Client: What does the starting design look like, and how does it sit on the target, a BIG2 domain-containing protein from Blautia obeum?

Target: MEKRFDVNMKKIPLKVKQSVTLKTPLKWVSINNCKSGNKKIATVTKNGKVKGIRAGKTYITVTLSNGCTGKIPVTVQKGNVRASRLTLNAKKINLKRKRSFTLKPSLFPITAREKITYKSSNTKIATVNKNGRIVAKKAGTVTIRVTAGKAKARCKVTVKK

Starting binder: DAELAELKRLRDALDDIMDLIEYILERAEEAGLSPEEVAALDRIEDRAWEAYMRVERRIERLERAQ

Predicted starting complex, target first:
Amino acid sequence: MEKRFDVNMKKIPLKVKQSVTLKTPLKWVSINNCKSGNKKIATVTKNGKVKGIRAGKTYITVTLSNGCTGKIPVTVQKGNVRASRLTLNAKKINLKRKRSFTLKPSLFPITAREKITYKSSNTKIATVNKNGRIVAKKAGTVTIRVTAGKAKARCKVTVKK
Amino acid sequence: DAELAELKRLRDALDDIMDLIEYILERAEEAGLSPEEVAALDRIEDRAWEAYMRVERRIERLERAQ
Repeated sequence: MEKRFDVNMKKIPLKVKQSVTLKTPLKWVSINNCKSGNKKIATVTKNGKVKGIRAGKTYITVTLSNGCTGKIPVTVQKGNVRASRLTLNAKKINLKRKRSFTLKPSLFPITAREKITYKSSNTKIATVNKNGRIVAKKAGTVTIRVTAGKAKARCKVTVKK
Repeated sequence: DAELAELKRLRDALDDIMDLIEYILERAEEAGLSPEEVAALDRIEDRAWEAYMRVERRIERLERAQ
């Protein structure tokens, strides 16, 4: 059993009224207790559900079942949290003609909310719709670029006969 | 065709540049990059994508003419 402090967010940006649940990645360790530094700014349940109340800054103090304690800074803001990073369920795929694959983006921080857009480098080889569904058209290679605000990721597609 | 082969190498180089920028941006906070440095890398990546698209269109035109 590891004796260290670790949770799934090192800082917690939130929109007003947005919630996020803290989790520890440590095996066989759970969150025992959480306290907000200022409940007028952000609240937290004992199991780690943090809710933004009013714009401002505070901390959540987390105690893990291994006895480790940490403070996680919270910033609550009026506007949506911007994405700094975007990942995809695939960076490279092979498709036969007429087959499809749906990209599933994940934004970070996990509280980020952005419009997600998709672009094919060559729609004659493969298309992508607004929901991330790639359809193979013609043998060749093509890149699908996915954008969420400033966050970007690409998927490279090889289409086979 | 020497021109087509050179364009494909350029497309690949632009792809590599974007991969490196994304690698750096994923680690920007850890590496201590300033907000200004992050913004500059974002802009460079956008420009690289625009160039990539232009090169791809030129490759397509040459391939169609063959």

Consultant: It is a 66-residue minibinder with two helices lying against strands and loops rich in lysine and arginine. On the first helix, Asp15, Asp19, Glu22 and Met18 gather around the target's Arg154. On the second, Asp42, Glu45 and Asp46 pair with the target's Lys152, and Trp49 rests on its Thr143, Arg145 and Arg154. All structures and outcomes here are computed, with no experiment behind them.

Client: Does binding get worse or better with glutamate 56 to histidine?

Consultant: Far worse, most likely. Glu56 only grazes the target's Ser121, yet the variant has no reliable pose. That faint contact doesn't explain so large a loss.

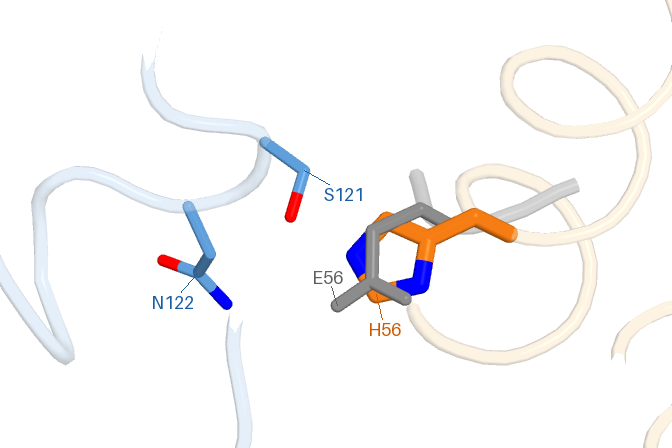
Glutamate 56 to histidine near the target's Ser121 and Asn122, with the old side chain gray, the new one orange and target residues blue. Here and below, any dashes link polar atoms that lie close in one sampled model; the text goes by what most predictions agree on, which may be fewer bonds.

Client: Is the tryptophan 49 to phenylalanine variant a poorer binder than the baseline?

Consultant: Yes, far poorer in the prediction, with no dependable placement. Tryptophan's broad ring lies against the target's Thr143, Arg145 and Arg154, and a smaller ring may cover too little.

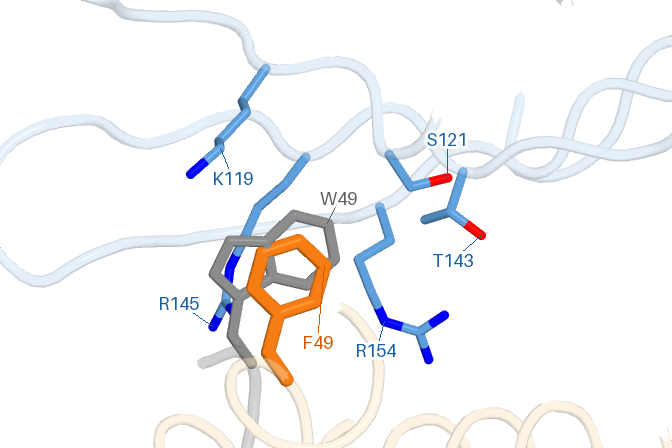
Tryptophan 49 to phenylalanine, with the target's Thr143, Arg145 and Arg154.

Client: What's the likely effect of aspartate 46 to asparagine?

Consultant: Likely a gain in binding, and this becomes the baseline. Salt bridges to the target's Arg145 and Lys152 give way to a hydrogen bond with Arg145. With the binder's Asp42 and Glu45 already serving Lys152, a neutral amide may ease crowding among negative charges.

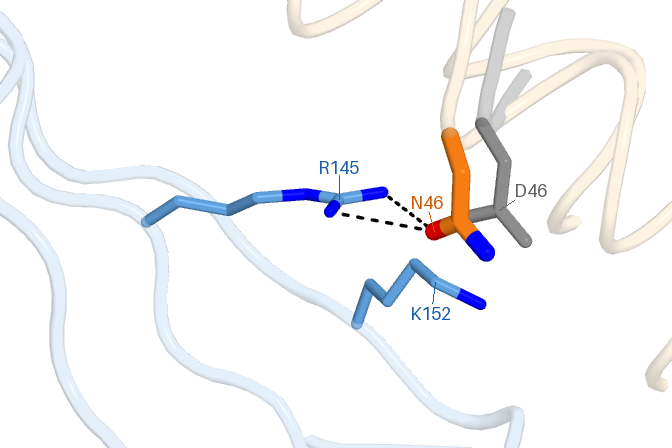
Aspartate 46 to asparagine, with the target's Arg145 and Lys152.

Client: Where does glutamate 45 to tyrosine stand relative to that baseline?

Consultant: Predicted far behind. Glu45 both lies against the target's Lys152 and pairs with its charge. Tyrosine cannot form that salt bridge, which may be why no convincing pose emerges.

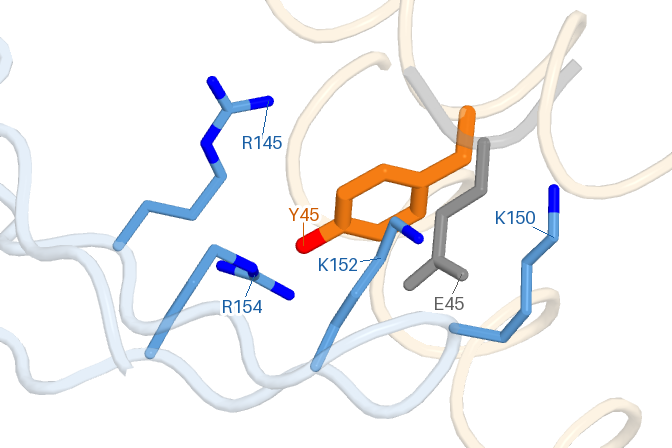
Glutamate 45 to tyrosine, with the target's Arg145, Lys152 and Arg154.

Client: Would glutamate 60 to histidine lose grip on the target?

Consultant: No, its grip is expected to tighten, and the edit is kept. In the baseline, Glu60 only skims the target's Asn122, Ile125 and Lys138. Histidine settles against Ile125, and the binder's Arg57 comes to rest on Asn122. A ring plausibly suits that hydrophobic isoleucine better than a carboxylate does.

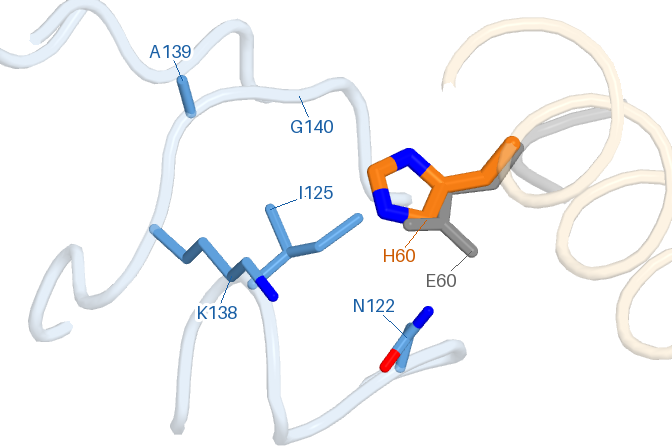
Glutamate 60 to histidine, with the target's Asn122, Ile125 and Lys138.

Client: Is binding worse or better with glutamine's shorter cousin in place, glutamate 26 to asparagine?

Consultant: Worse, most likely. This first-helix position still touches the target's Arg85, but the salt bridge Glu26 makes in the baseline is gone. The charge pairing appears to matter beyond simple contact.

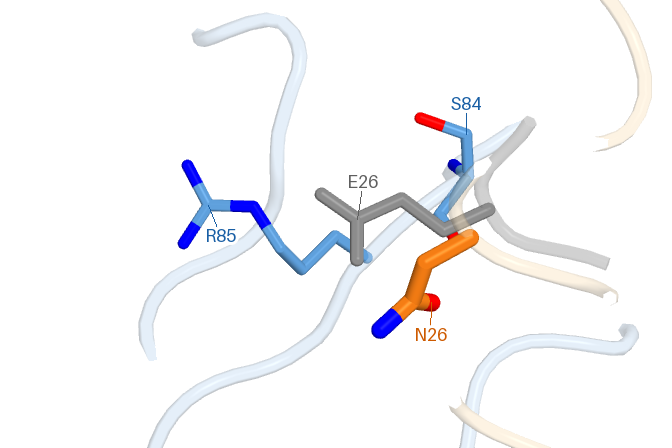
Glutamate 26 to asparagine, with the target's Ser84 and Arg85.

Client: With His60 now present, does glutamate 45 to tyrosine make a poorer binder?

Consultant: Yes, a far poorer one, as modelled. Tyrosine lies on the target's Lys152 and hydrogen bonds to Arg154, while the binder's Asp42 gains a salt bridge to Lys150. But position 45 loses its own salt bridge, and the binder's Trp49 and Glu56 lose their packing on the target's Arg154 and Val142, respectively. The new bonds apparently don't compensate.

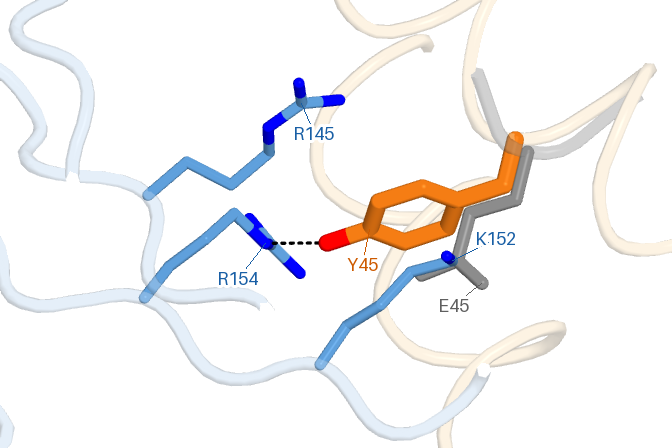
Glutamate 45 to tyrosine, with the target's Lys152 and Arg154.

Client: What should I expect from glutamate 56 to aspartate?

Consultant: Likely no real change in binding, so Glu56 stays. By now it hydrogen bonds to the target's Ser121 and Thr143 and leans on Val142. Aspartate keeps only the Ser121 bond. Given the histidine result, a carboxylate may count for more here than reach.

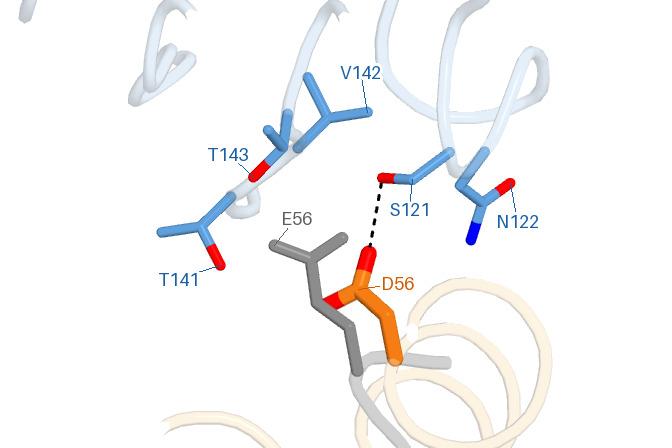
Glutamate 56 to aspartate, with the target's Ser121, Val142 and Thr143.

Client: Where does methionine 18 to tyrosine stand against the baseline?

Consultant: Far behind in predicted binding, without a trustworthy pose. Met18 nestles against the target's Arg154, and a rigid ring may not fit where a flexible chain does.

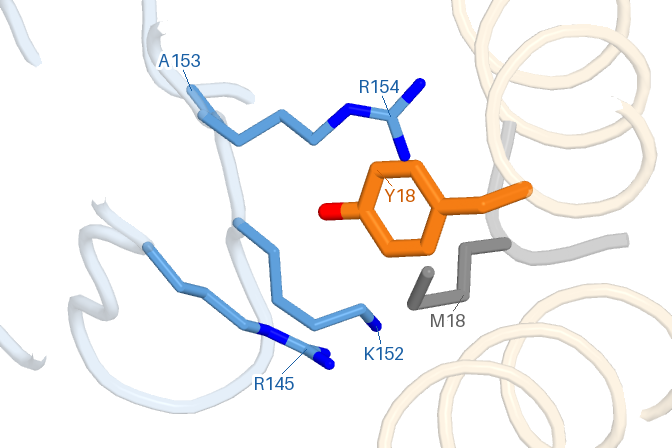
Methionine 18 to tyrosine, with the target's Lys152, Ala153 and Arg154.

Client: Would aspartate 15 to glutamate loosen the grip?

Consultant: No, the predicted grip stays about the same, and Asp15 remains. Glutamate keeps the salt bridge to the target's Lys156 but gives up the salt bridge and backbone hydrogen bond with Arg154. Other binder acids near that arginine may cushion the loss.

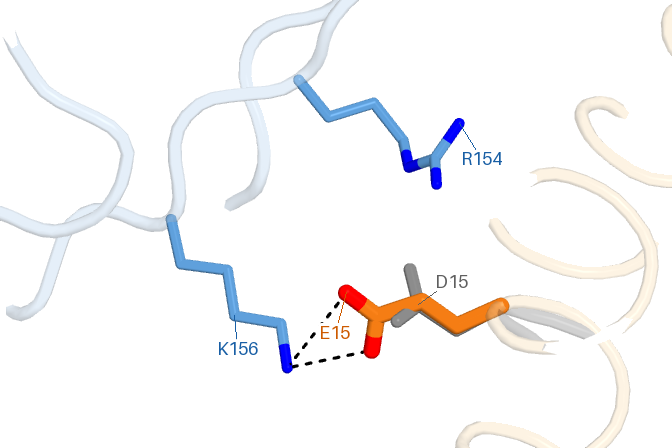
Aspartate 15 to glutamate, with the target's Arg154 and Lys156.

Client: Does binding get worse or better with methionine 18 to glutamate?

Consultant: Much worse, most likely. An acid beside the target's Arg154 sounds attractive, but the variant finds no settled position. It replaces methionine's nonpolar packing with more charge among the binder's Asp15, Asp19 and Glu22, which may be costly.

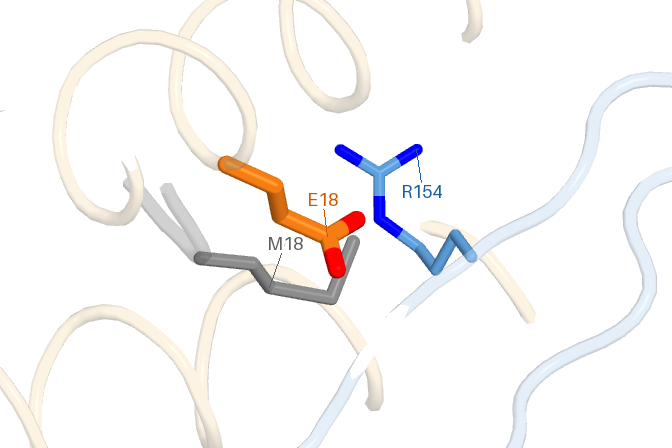
Methionine 18 to glutamate, with the target's Arg154.

Client: Is the aspartate 19 to glutamate variant a poorer binder?

Consultant: No, it is predicted to be roughly equivalent, so the baseline stands. The salt bridge with the target's Arg154 fades to a glancing contact, suggesting that this particular pairing is dispensable.

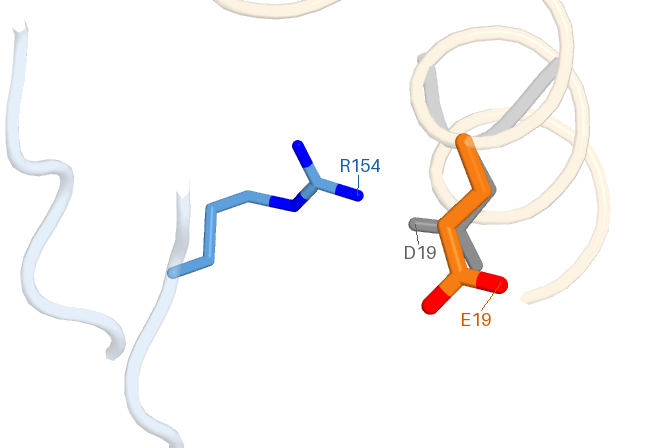
Aspartate 19 to glutamate, with the target's Arg154.

Client: What's the likely effect of tryptophan 49 to glutamate?

Consultant: Likely a large loss in binding, with no credible pose. In this baseline Trp49 spans the target's Lys119, Ser121, Thr143, Arg145 and Arg154. Positive as that patch is, a charge seems no substitute for a broad ring.

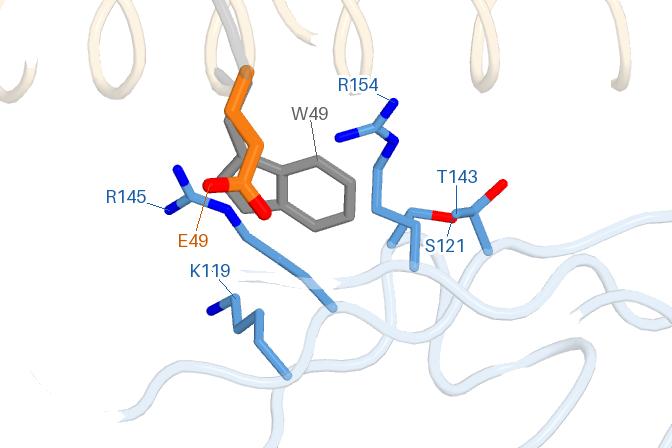
Tryptophan 49 to glutamate, laid onto the earlier design's pose, with the target's Thr143, Arg145 and Arg154.

Client: And where does tryptophan 49 to tyrosine stand?

Consultant: Far behind the baseline, by prediction, and its placement is uncertain. As with phenylalanine, being aromatic isn't enough. Covering the target from Ser121 to Arg154 probably takes tryptophan's fused rings.

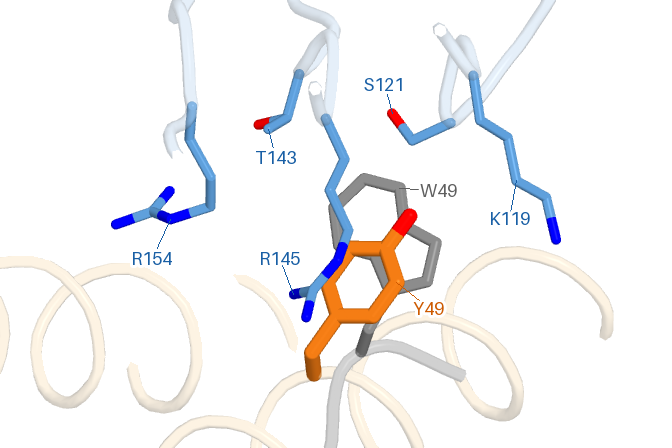
Tryptophan 49 to tyrosine, with the target's Ser121, Thr143, Arg145 and Arg154.

Client: Would glutamate 29 to lysine lose grip?

Consultant: Yes, its grip is expected to loosen greatly. Glu29 forms a salt bridge with Lys11 in a target loop, whereas lysine makes no lasting contact, presumably repelled by the like charge. A new salt bridge from the binder's Asp42 to the target's Lys150 doesn't rescue it.

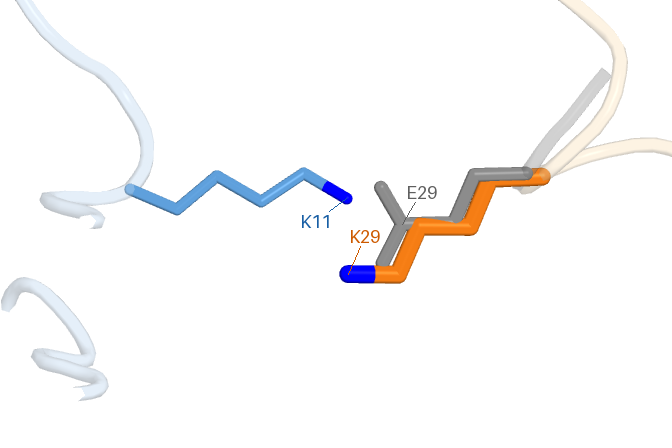
Glutamate 29 to lysine, with the target's Lys11.

Client: Is binding worse or better with methionine 53 to alanine?

Consultant: Better, most likely, and it becomes the baseline. Met53 touches the target's Lys119 and Ser121; alanine keeps only Ser121, and the binder's Trp49 also leaves Lys119. Lost contacts don't explain a gain, though a small side chain may let the second helix sit more comfortably.

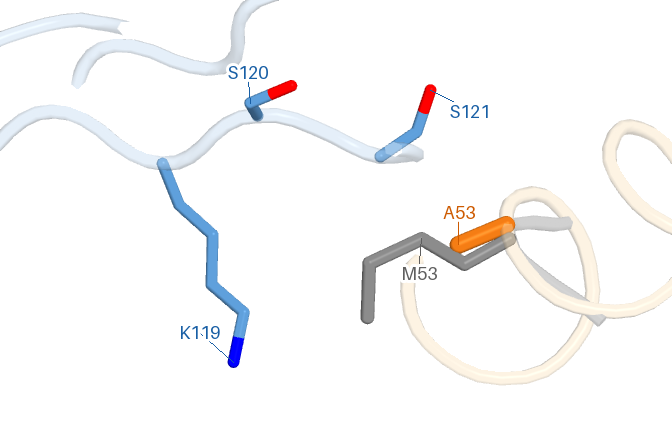
Methionine 53 to alanine, with the target's Lys119 and Ser121.

Client: Does methionine 18 to leucine make a poorer binder?

Consultant: Yes, a far poorer one is predicted. Leucine still meets the target's Arg154, and the binder's Glu45 gains a salt bridge to Arg145. However, the binder's Glu29 loses the target's Lys11, and its Asp42 stops resting on Lys150. A branched side chain may shift the whole binder, so hydrophobicity alone seems insufficient.

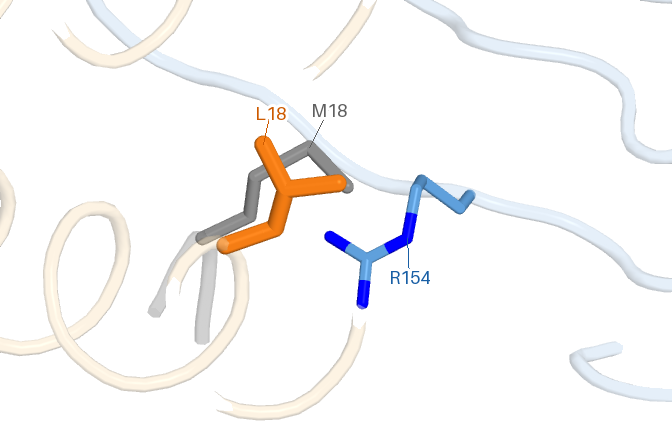
Methionine 18 to leucine, with the target's Arg154.

Client: Which design comes out best overall?

Consultant: The one combining aspartate 46 to asparagine, glutamate 60 to histidine and methionine 53 to alanine. Its predicted binding is far better than the start's, with a confidently modelled interface.

Final binder: DAELAELKRLRDALDDIMDLIEYILERAEEAGLSPEEVAALDRIENRAWEAYARVERRIHRLERAQ

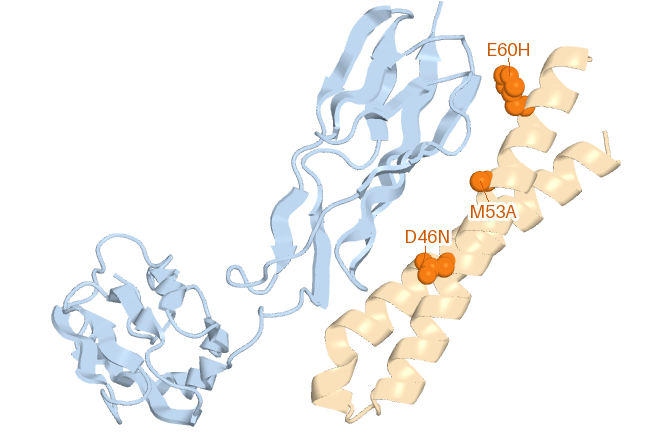
The final complex, with the target pale blue, the binder pale orange and side chains that differ from the start as orange spheres.

Client: So what does this target want from a binder?

Consultant: The predictions favor well-placed acids around closely fitted packing. Binder Trp49 supplies a broad ring over the target's Thr143, Arg145 and Arg154, and Met18 a flexible, unbranched chain against Arg154. Neither tolerates any replacement tried. Glutamates at binder positions 26, 29 and 45 suit the target's Arg85, Lys11 and Lys152, respectively, while either acid serves at 15, 19 and 56.

More negative charge isn't always favored, though. The binder fares better with a neutral amide at 46 facing the target's Arg145, a small residue at 53 by Ser121, and histidine at 60 against Ile125. The predictions argue against removing or reversing the charges at 26, 29 and 45, putting histidine at 56, or trading the packing at 18 and 49 for an acid.